# Editing a minibinder against a Lactococcus methyltransferase domain

A phenylalanine projects from a strand of the target, offering its flat, oily ring to several binder side chains at once. It belongs to a methyltransferase domain-containing protein from Lactococcus, and the sequence here may be just one domain of that protein.

Target sequence: MLDIGCGEGYYLSRFQKEIAPKASNFYGMDISKLGIRMAAKKNPMIHWLVANFAKLPFKEKSVSTVLSMFAEYSVPEIDRILTDDGNIIIVRAANNHLIELKNIIYPEIHEKVKTSSIKTFPGFCVEQENFSYKVTIQSTEDLLSLLLMTPHYWKIKPEGIENLKKFESLEVTISIEIDLLKRQK

Starting minibinder, 94 residues: GKNPLYIAAPVLFALLLLMNPEEQEEALENMGGSSLALIVLMLYKQVYYSDDPKKRKKYLAIFRKAVKEAAKKNPGFSKEDAEKLIDEVEKEFD

Backbone model:
Amino acid sequence: MLDIGCGEGYYLSRFQKEIAPKASNFYGMDISKLGIRMAAKKNPMIHWLVANFAKLPFKEKSVSTVLSMFAEYSVPEIDRILTDDGNIIIVRAANNHLIELKNIIYPEIHEKVKTSSIKTFPGFCVEQENFSYKVTIQSTEDLLSLLLMTPHYWKIKPEGIENLKKFESLEVTISIEIDLLKRQK
Amino acid sequence: GKNPLYIAAPVLFALLLLMNPEEQEEALENMGGSSLALIVLMLYKQVYYSDDPKKRKKYLAIFRKAVKEAAKKNPGFSKEDAEKLIDEVEKEFD
Repeated sequence: MLDIGCGEGYYLSRFQKEIAPKASNFYGMDISKLGIRMAAKKNPMIHWLVANFAKLPFKEKSVSTVLSMFAEYSVPEIDRILTDDGNIIIVRAANNHLIELKNIIYPEIHEKVKTSSIKTFPGFCVEQENFSYKVTIQSTEDLLSLLLMTPHYWKIKPEGIENLKKFESLEVTISIEIDLLKRQK
Repeated sequence: GKNPLYIAAPVLFALLLLMNPEEQEEALENMGGSSLALIVLMLYKQVYYSDDPKKRKKYLAIFRKAVKEAAKKNPGFSKEDAEKLIDEVEKEFD
């Protein structure tokens, strides 16, 4: 299994520990040398690589499962490295993902209903799973952690962060789209 | 931070969908109690809200396995509780 854009390896490490704790065929890659160094300290069972998604350091037809979570990817490179019976998992945020946090941080943002889509994979069948549910986050620390995972944290003004700190708990919407791809037979 | 098992659980669920039945059983046996509890809740919701009978049947098969494994790992959730929950869900979706 290869995770493209794995960052500090939190998700891939959790998946390895939860579903295949003895497996030796887990690979995580990211362009960040610091992120990869941190990932390697946390989980030495996984093969961590510093690499660009545009040039995957794998031979043709050598990877059986490719994961991309909130990250960029190259259709030609994934197609090249994926085995004939291989699977691709693309995880994306739906438009309303964490909308309650966004409204606190960006008080003039209006909710937008927008269909997001993956890049086209010629010769693949696509099956989509949608998960939408509400969760109460019961600490300011955990709310701030969720905020730091948004792609726009570095653009947030101090006032937005101070507004969020006023909440000891908040009900948030988790809304995720997952595309499962297999080669057409 | 302490994070988002709430994002990890949907992906763990997607991984289970790609596995054969034997791999699913091994994965569920290895899963921690908190992850397994969320997987059970998510499978319940996906079974309940799915309009596709083919997907519902697939989710239900994994749900049965997940609920039974949760009963082995959770002192507050007995084997009898698991069987009752499975029967209730299956009766609702004939």

All structures and binding effects described here come from computation, not from laboratory measurement.

That ring is target F131. The binder's first helix lies across a largely hydrophobic surface that includes F131 and Y133 on a strand and Y11 and F15 on a helix. The site also holds the charged target residues R14, E18 and E129. Each step edits the template, meaning the best design so far, and is compared with it. Edits always refer to binder residues.

## Step 1: P4M and L15M

With P4M and L15M, both in helix 1, predicted affinity increases. Binder M4 keeps the proline's contact with target Y10 and also reaches Y11 and M149. Binder M15 stays against target M1 and F15 but leaves I19 and I89, while binder L17 and L18 pick up target L180. Flexible methionines may adapt well to this nonpolar surface, though neither edit can be credited alone. Both enter the template.

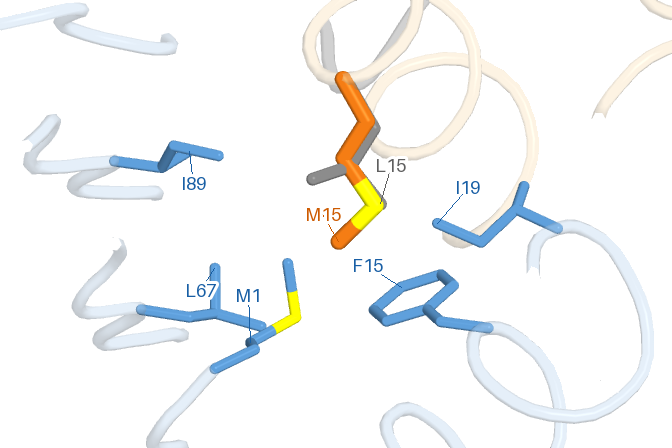
L15M, with the old side chain in gray, the new one in orange, and target M1, F15, I19, L67 and I89 in blue. In every panel, a dashed line is a polar contact in that particular model; the text counts only contacts that most of the models share.

## Step 2: A14G and Q46F

A14G in helix 1 and Q46F in helix 3 underperform in silico. Without its methyl group, binder position 14 loses target I178 and only grazes L180. Binder F46 rests on target F131, as the glutamine does. Glycine may cost both packing and helix stability, with no new partner for the phenylalanine to compensate. The template stands.

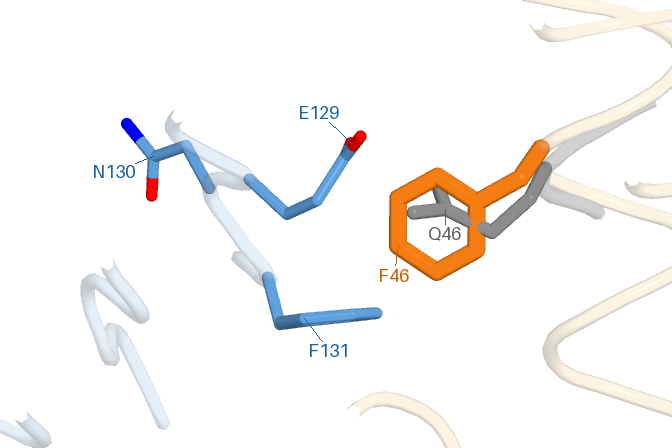
Q46F beside target E129, N130 and F131.

## Step 3: M19W and M42W

The calculation strongly disfavors M19W, in the loop after helix 1, combined with M42W in helix 3. In the template, M19 touches target I19, and M42 lies against target F131 and Y133. Neither tryptophan can be placed reliably, so crowding by the large, rigid rings is only a guess. Both edits are dropped.

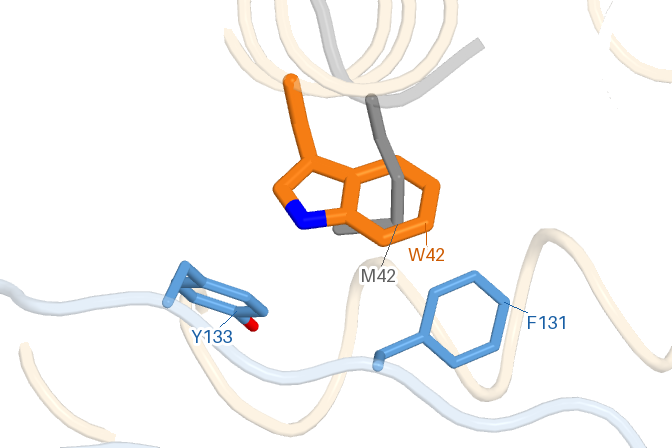
M42W with target F131 and Y133.

## Step 4: Y6A and M15I

After Y6A and M15I in helix 1, the modelled interaction gets weaker. Binder A6 retains the backbone hydrogen bond to target Y133 but loses the ring's contacts with V135 and I137. Binder I15 adds target I19 to M1 and F15, while binder L18 leaves target L180. The missing ring is a plausible cause, although isoleucine may contribute. Neither edit is kept.

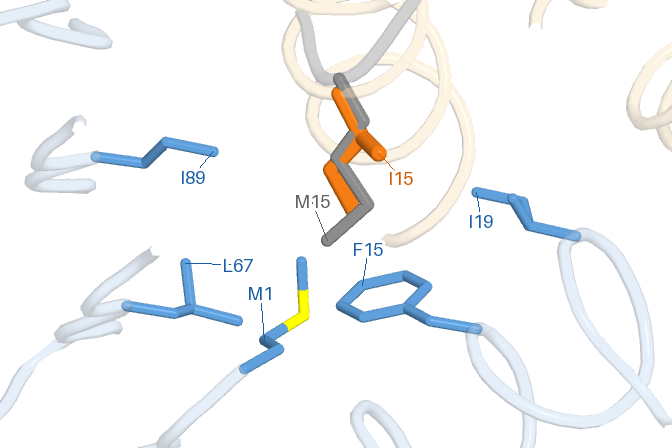
M15I among target M1, F15, I19, L67 and I89.

## Step 5: N3V and G32P

N3V in helix 1 and G32P in the loop after helix 2 leave predicted affinity about the same. Binder V3 trades the asparagine's hydrogen bond to the backbone of target D142 for contact with L146. Binder P32 touches target E18 but loses the glycine's backbone hydrogen bond, consistent with proline lacking an amide hydrogen. New packing may offset the lost bonds, and the template is unchanged.

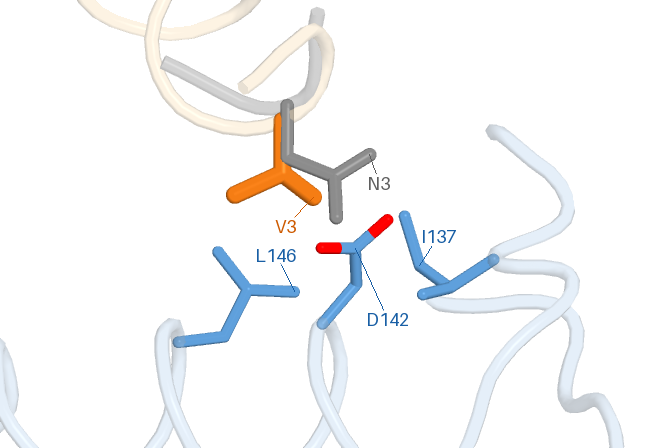
N3V near target I137, D142 and L146.

## Step 6: I7S and L18M

I7S and L18M, both in helix 1, are predicted to weaken binding greatly. The template's I7 sits against target Y11 and F70, and its L18 against target N87, I89 and L180. The edited binder has no trustworthy placement. A small, polar serine would seem a poor partner for aromatic rings, but its effect cannot be separated from the methionine's. Both are discarded.

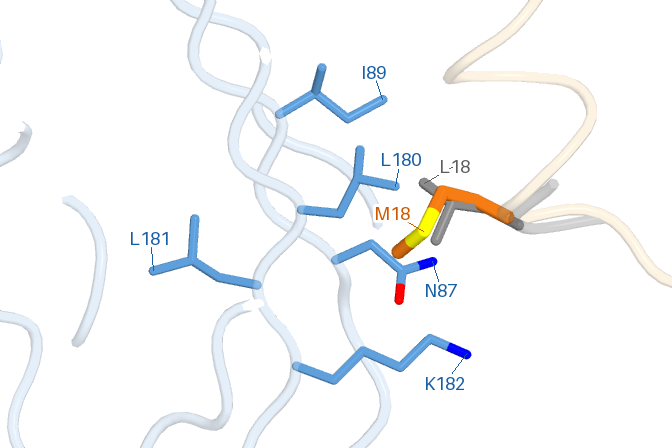
L18M with target N87, I89, L180 and K182.

## Step 7: I7L and P10I

Predicted affinity decreases with I7L and P10I in helix 1. Both side chains keep their old partners: binder L7 adds target M69 and I176, and binder I10 adds target I178. Near the start of the helix, however, N3 loses target D142 and M4 loses target M149. The helix may shift to accommodate the new shapes, so that local gains bring losses elsewhere. The template stays.

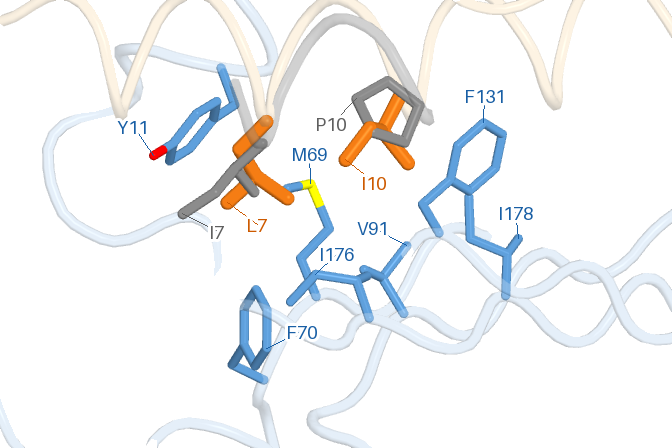
I7L and P10I among target Y11, M69, F70, F131, I176 and I178.

## Step 8: P10Y and A27R

P10Y in helix 1 and A27R in helix 2 underperform by a wide margin in silico. In the template, P10 nestles against target F131 and I176, and A27 against target I19. Both edits bring larger, more polar groups to nonpolar contacts, but the resulting model is too uncertain to show which matters. Neither carries forward.

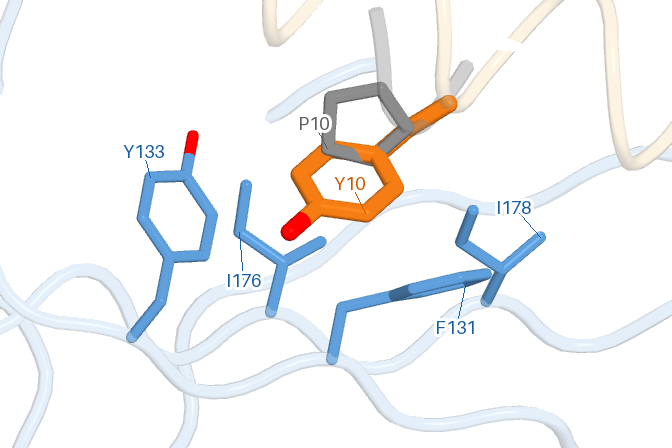
P10Y with target F131, Y133, I176 and I178.

## Step 9: L5D and P10F

With L5D and P10F in helix 1, the modelled interaction holds roughly steady. Binder D5 adds a salt bridge to the leucine's contact with target R14 and hydrogen-bonds to Y10. Binder F10 extends beyond target F131 and I176 to E129, N130 and I178, so a large ring can fit here. Binder N3 and M4 again lose target D142 and M149, respectively, perhaps cancelling the gains. The template is retained.

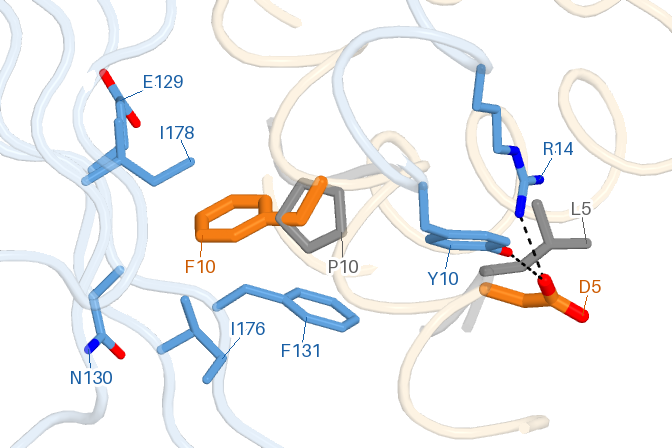
P10F and L5D with target Y10, R14, E129, F131, I176 and I178.

## Step 10: A27Y and Q46S

A27Y in helix 2 and Q46S in helix 3 make predicted affinity decrease sharply. The template's A27 touches target I19 and its Q46 touches target F131, but their replacements cannot be located with confidence. As in step 8, an enlarged position 27 accompanies a large loss. Space there may be tight, though each case includes another edit. The pair is set aside.

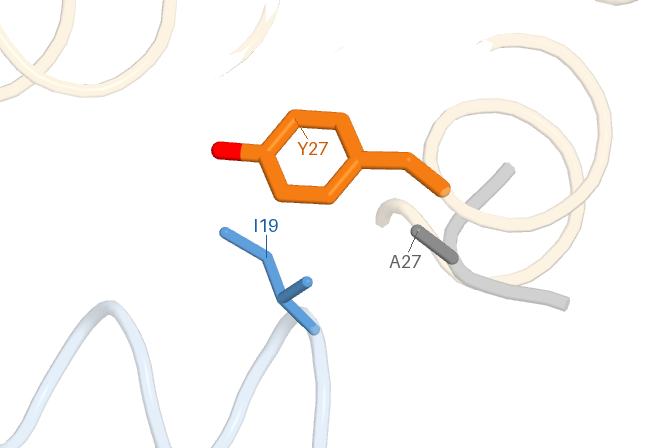
A27Y beside target I19.

## Step 11: Q46K

Q46K, alone in helix 3, is predicted to strengthen binding greatly. Binder K46 preserves the contact with target F131 and adds a salt bridge to E129 and a hydrogen bond to the backbone of N130. Lysine appears to suit this mixed patch because its hydrocarbon stem can lie on the ring while its positive tip reaches the acid. Although binder M31 loses some contact with target E18, K46 joins the template.

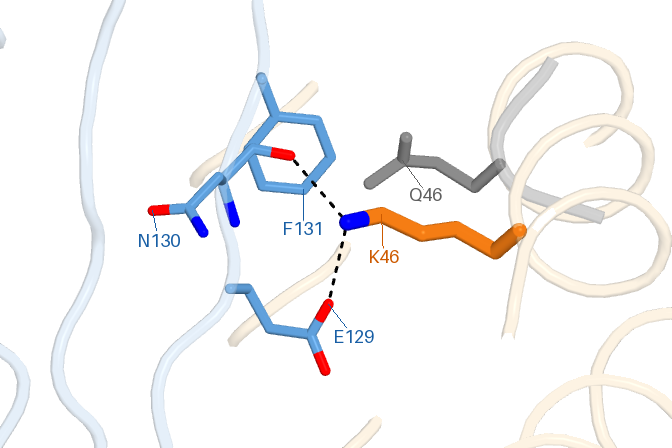
Q46K with target E129, N130 and F131.

## Step 12: S35T and K45N

S35T and K45N, both in helix 3, outperform the template in silico. Binder T35 keeps the serine's hydrogen bond to target E18, settles against that residue and adds a hydrogen bond to R14. Binder position 45 has no lasting target contact before or after. Threonine, with its hydroxyl and extra methyl, is thus the likelier contributor, though an indirect effect of N45 remains possible. Both are carried forward.

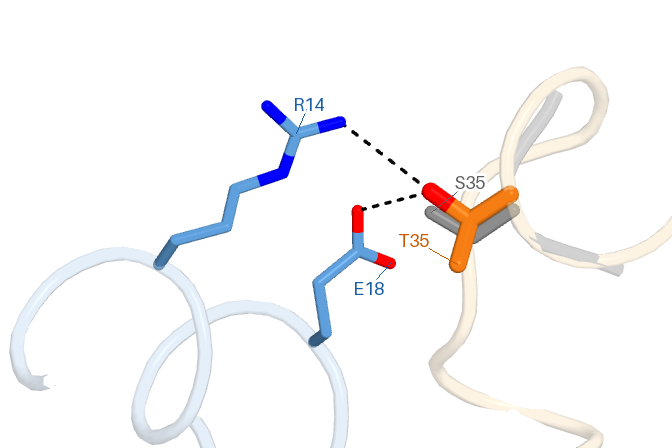
S35T with target R14 and E18.

## Step 13: Y6W and G32K

Y6W in helix 1 and the loop edit G32K make little difference to predicted affinity. Binder W6 holds on to target Y133 and V135 but gives up I137 and I174. Binder K32 keeps the backbone bond to target E18 and leans against it, while bringing a positive charge near the positive target R14. With binder M4 also reaching target M149, gains and losses may balance. Neither edit is adopted.

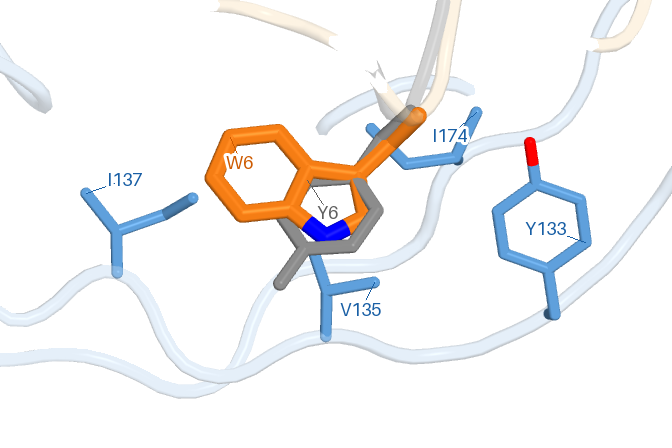
Y6W among target Y133, V135, I137 and I174.

## Step 14: E29G and G32K

The calculation is about neutral on E29G in helix 2 paired with G32K. Binder position 29 makes no consistent target contact in either form. Binder K32 again touches target E18 and preserves the backbone hydrogen bond, which does not require glycine. These positions appear fairly tolerant, and the template remains as it is.

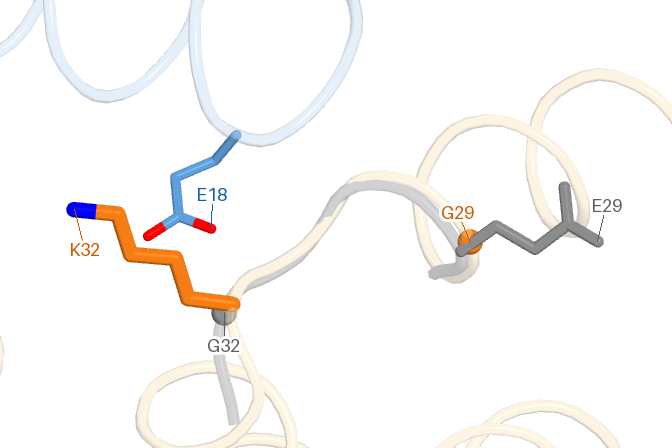
G32K and E29G with target E18.

## Step 15: M42A

The modelled interaction gets weaker with M42A in helix 3. Binder M42 spans target F131 and Y133, whereas alanine scarcely reaches F131. Elsewhere, helix 1 gains contacts with target R14 and I19 and loses I174. Because the edit comes alone, the loss traces to position 42, probably because a methyl group is too short to cover the aromatic rings. The template keeps M42.

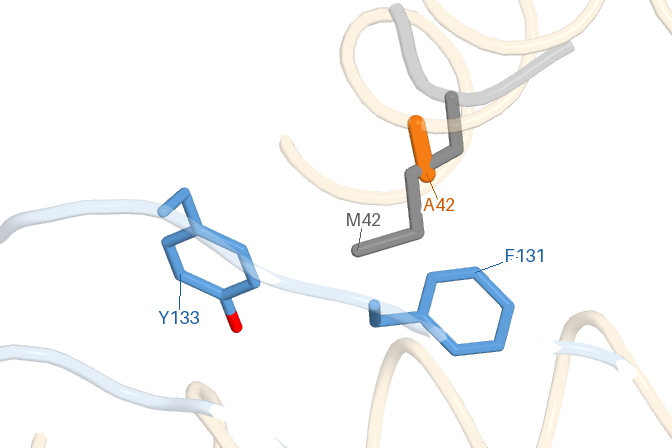
M42A beside target F131 and Y133.

## Step 16: Y6W and P10L

Together, Y6W and P10L in helix 1 are heavily disfavored by the calculation. Binder W6 touches only target Y133 and loses the backbone hydrogen bond to it. Binder L10 keeps the proline's partners, but binder N3, M4 and I7 each lose some target contact. Since Y6W is tolerated in step 13, leucine or the combination may displace the helix. Bulk alone is an unlikely explanation, given P10F in step 9. Both edits are dropped.

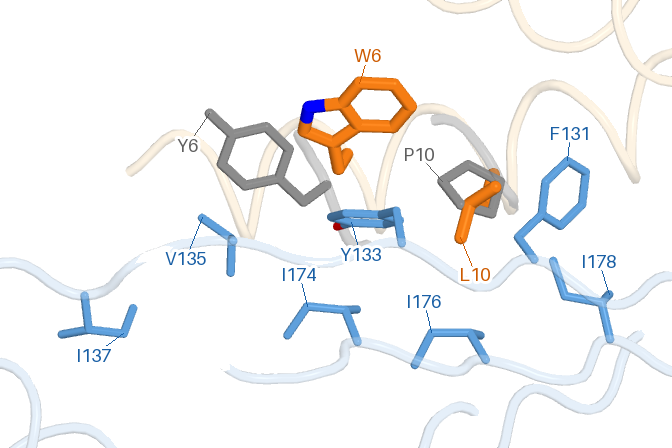
Y6W and P10L with target F131, Y133, V135, I137, I174 and I176.

## Step 17: Y6W and M42A

Combining Y6W with M42A is predicted to weaken binding. Binder W6 retains its backbone bond to target Y133 but loses I137 and I174, and binder A42 only brushes target F131. Binder T35 also loses its hydrogen bond to target R14. The outcome resembles that of M42A alone, so the alanine may be enough to explain it. The template stands.

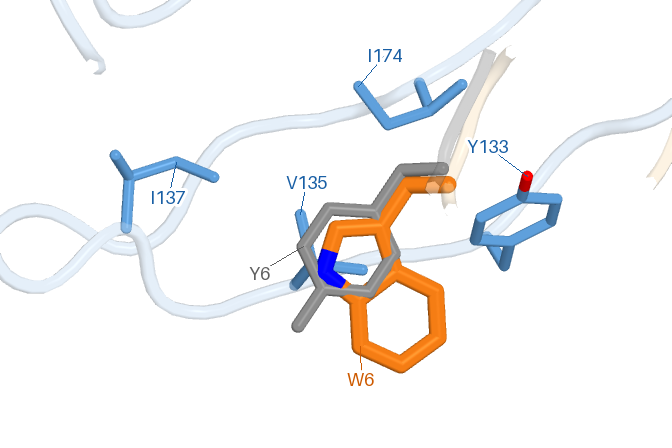
Y6W near target Y133, V135, I137 and I174.

## Step 18: G1A and M31V

G1A at the binder's N terminus and M31V in the loop after helix 2 underperform in silico. Binder position 1 hardly meets the target either way, and binder V31 keeps the backbone hydrogen bond with target E18 while adding contact there. The cost may lie nearby: binder N30 loses its hydrogen bond to the backbone of target I19, and binder T35 loses its bond to target R14. Neither edit is kept.

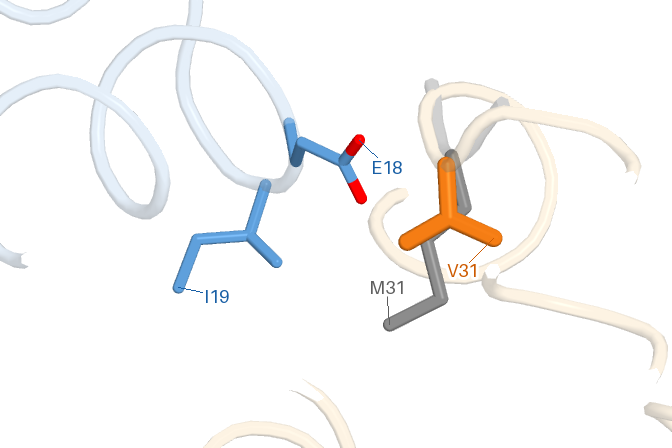
M31V beside target E18 and I19.

## The resulting design

The best design overall is the template from step 12, carrying P4M, L15M, S35T, K45N and Q46K. It far outperforms the starting design in silico, and its interface is predicted with confidence.

Final sequence: GKNMLYIAAPVLFAMLLLMNPEEQEEALENMGGSTLALIVLMLYNKVYYSDDPKKRKKYLAIFRKAVKEAAKKNPGFSKEDAEKLIDEVEKEFD

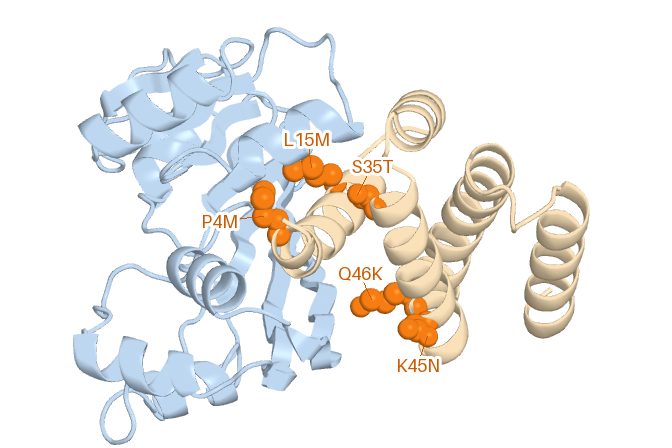
The whole final complex, with the target in pale blue, the binder in pale orange and the side chains that differ from the start as orange spheres.

## What this target wants from a binder

The predictions favor a hydrophobic face on binder helix 1. Its Y6 lies along target Y133, V135, I137 and I174, its I7 meets target Y11 and F70, and its V11, A14 and L18 continue the nonpolar stripe. Methionines at binder positions 4 and 15 are favored as a pair.

Around target F131, the calculation prefers a long, flexible methionine at binder position 42 and, most clearly, a lysine at 46 that also pairs with target E129. At target R14 and E18, it favors hydrogen bonding from a small hydroxyl side chain, binder T35 (introduced with N45), while the backbone of binder residues 31 and 32 also holds E18.

The predictions argue against shortening binder M42. With less certainty, because the edits come in pairs, they also disfavor small replacements for binder Y6, I7 or A14, bulky residues at 27, and tryptophans at 19 and 42. No tested replacement of binder P10 appears in an improved design. Added contacts at an edited position are not enough by themselves, and should be weighed against those lost across the rest of the modelled interface.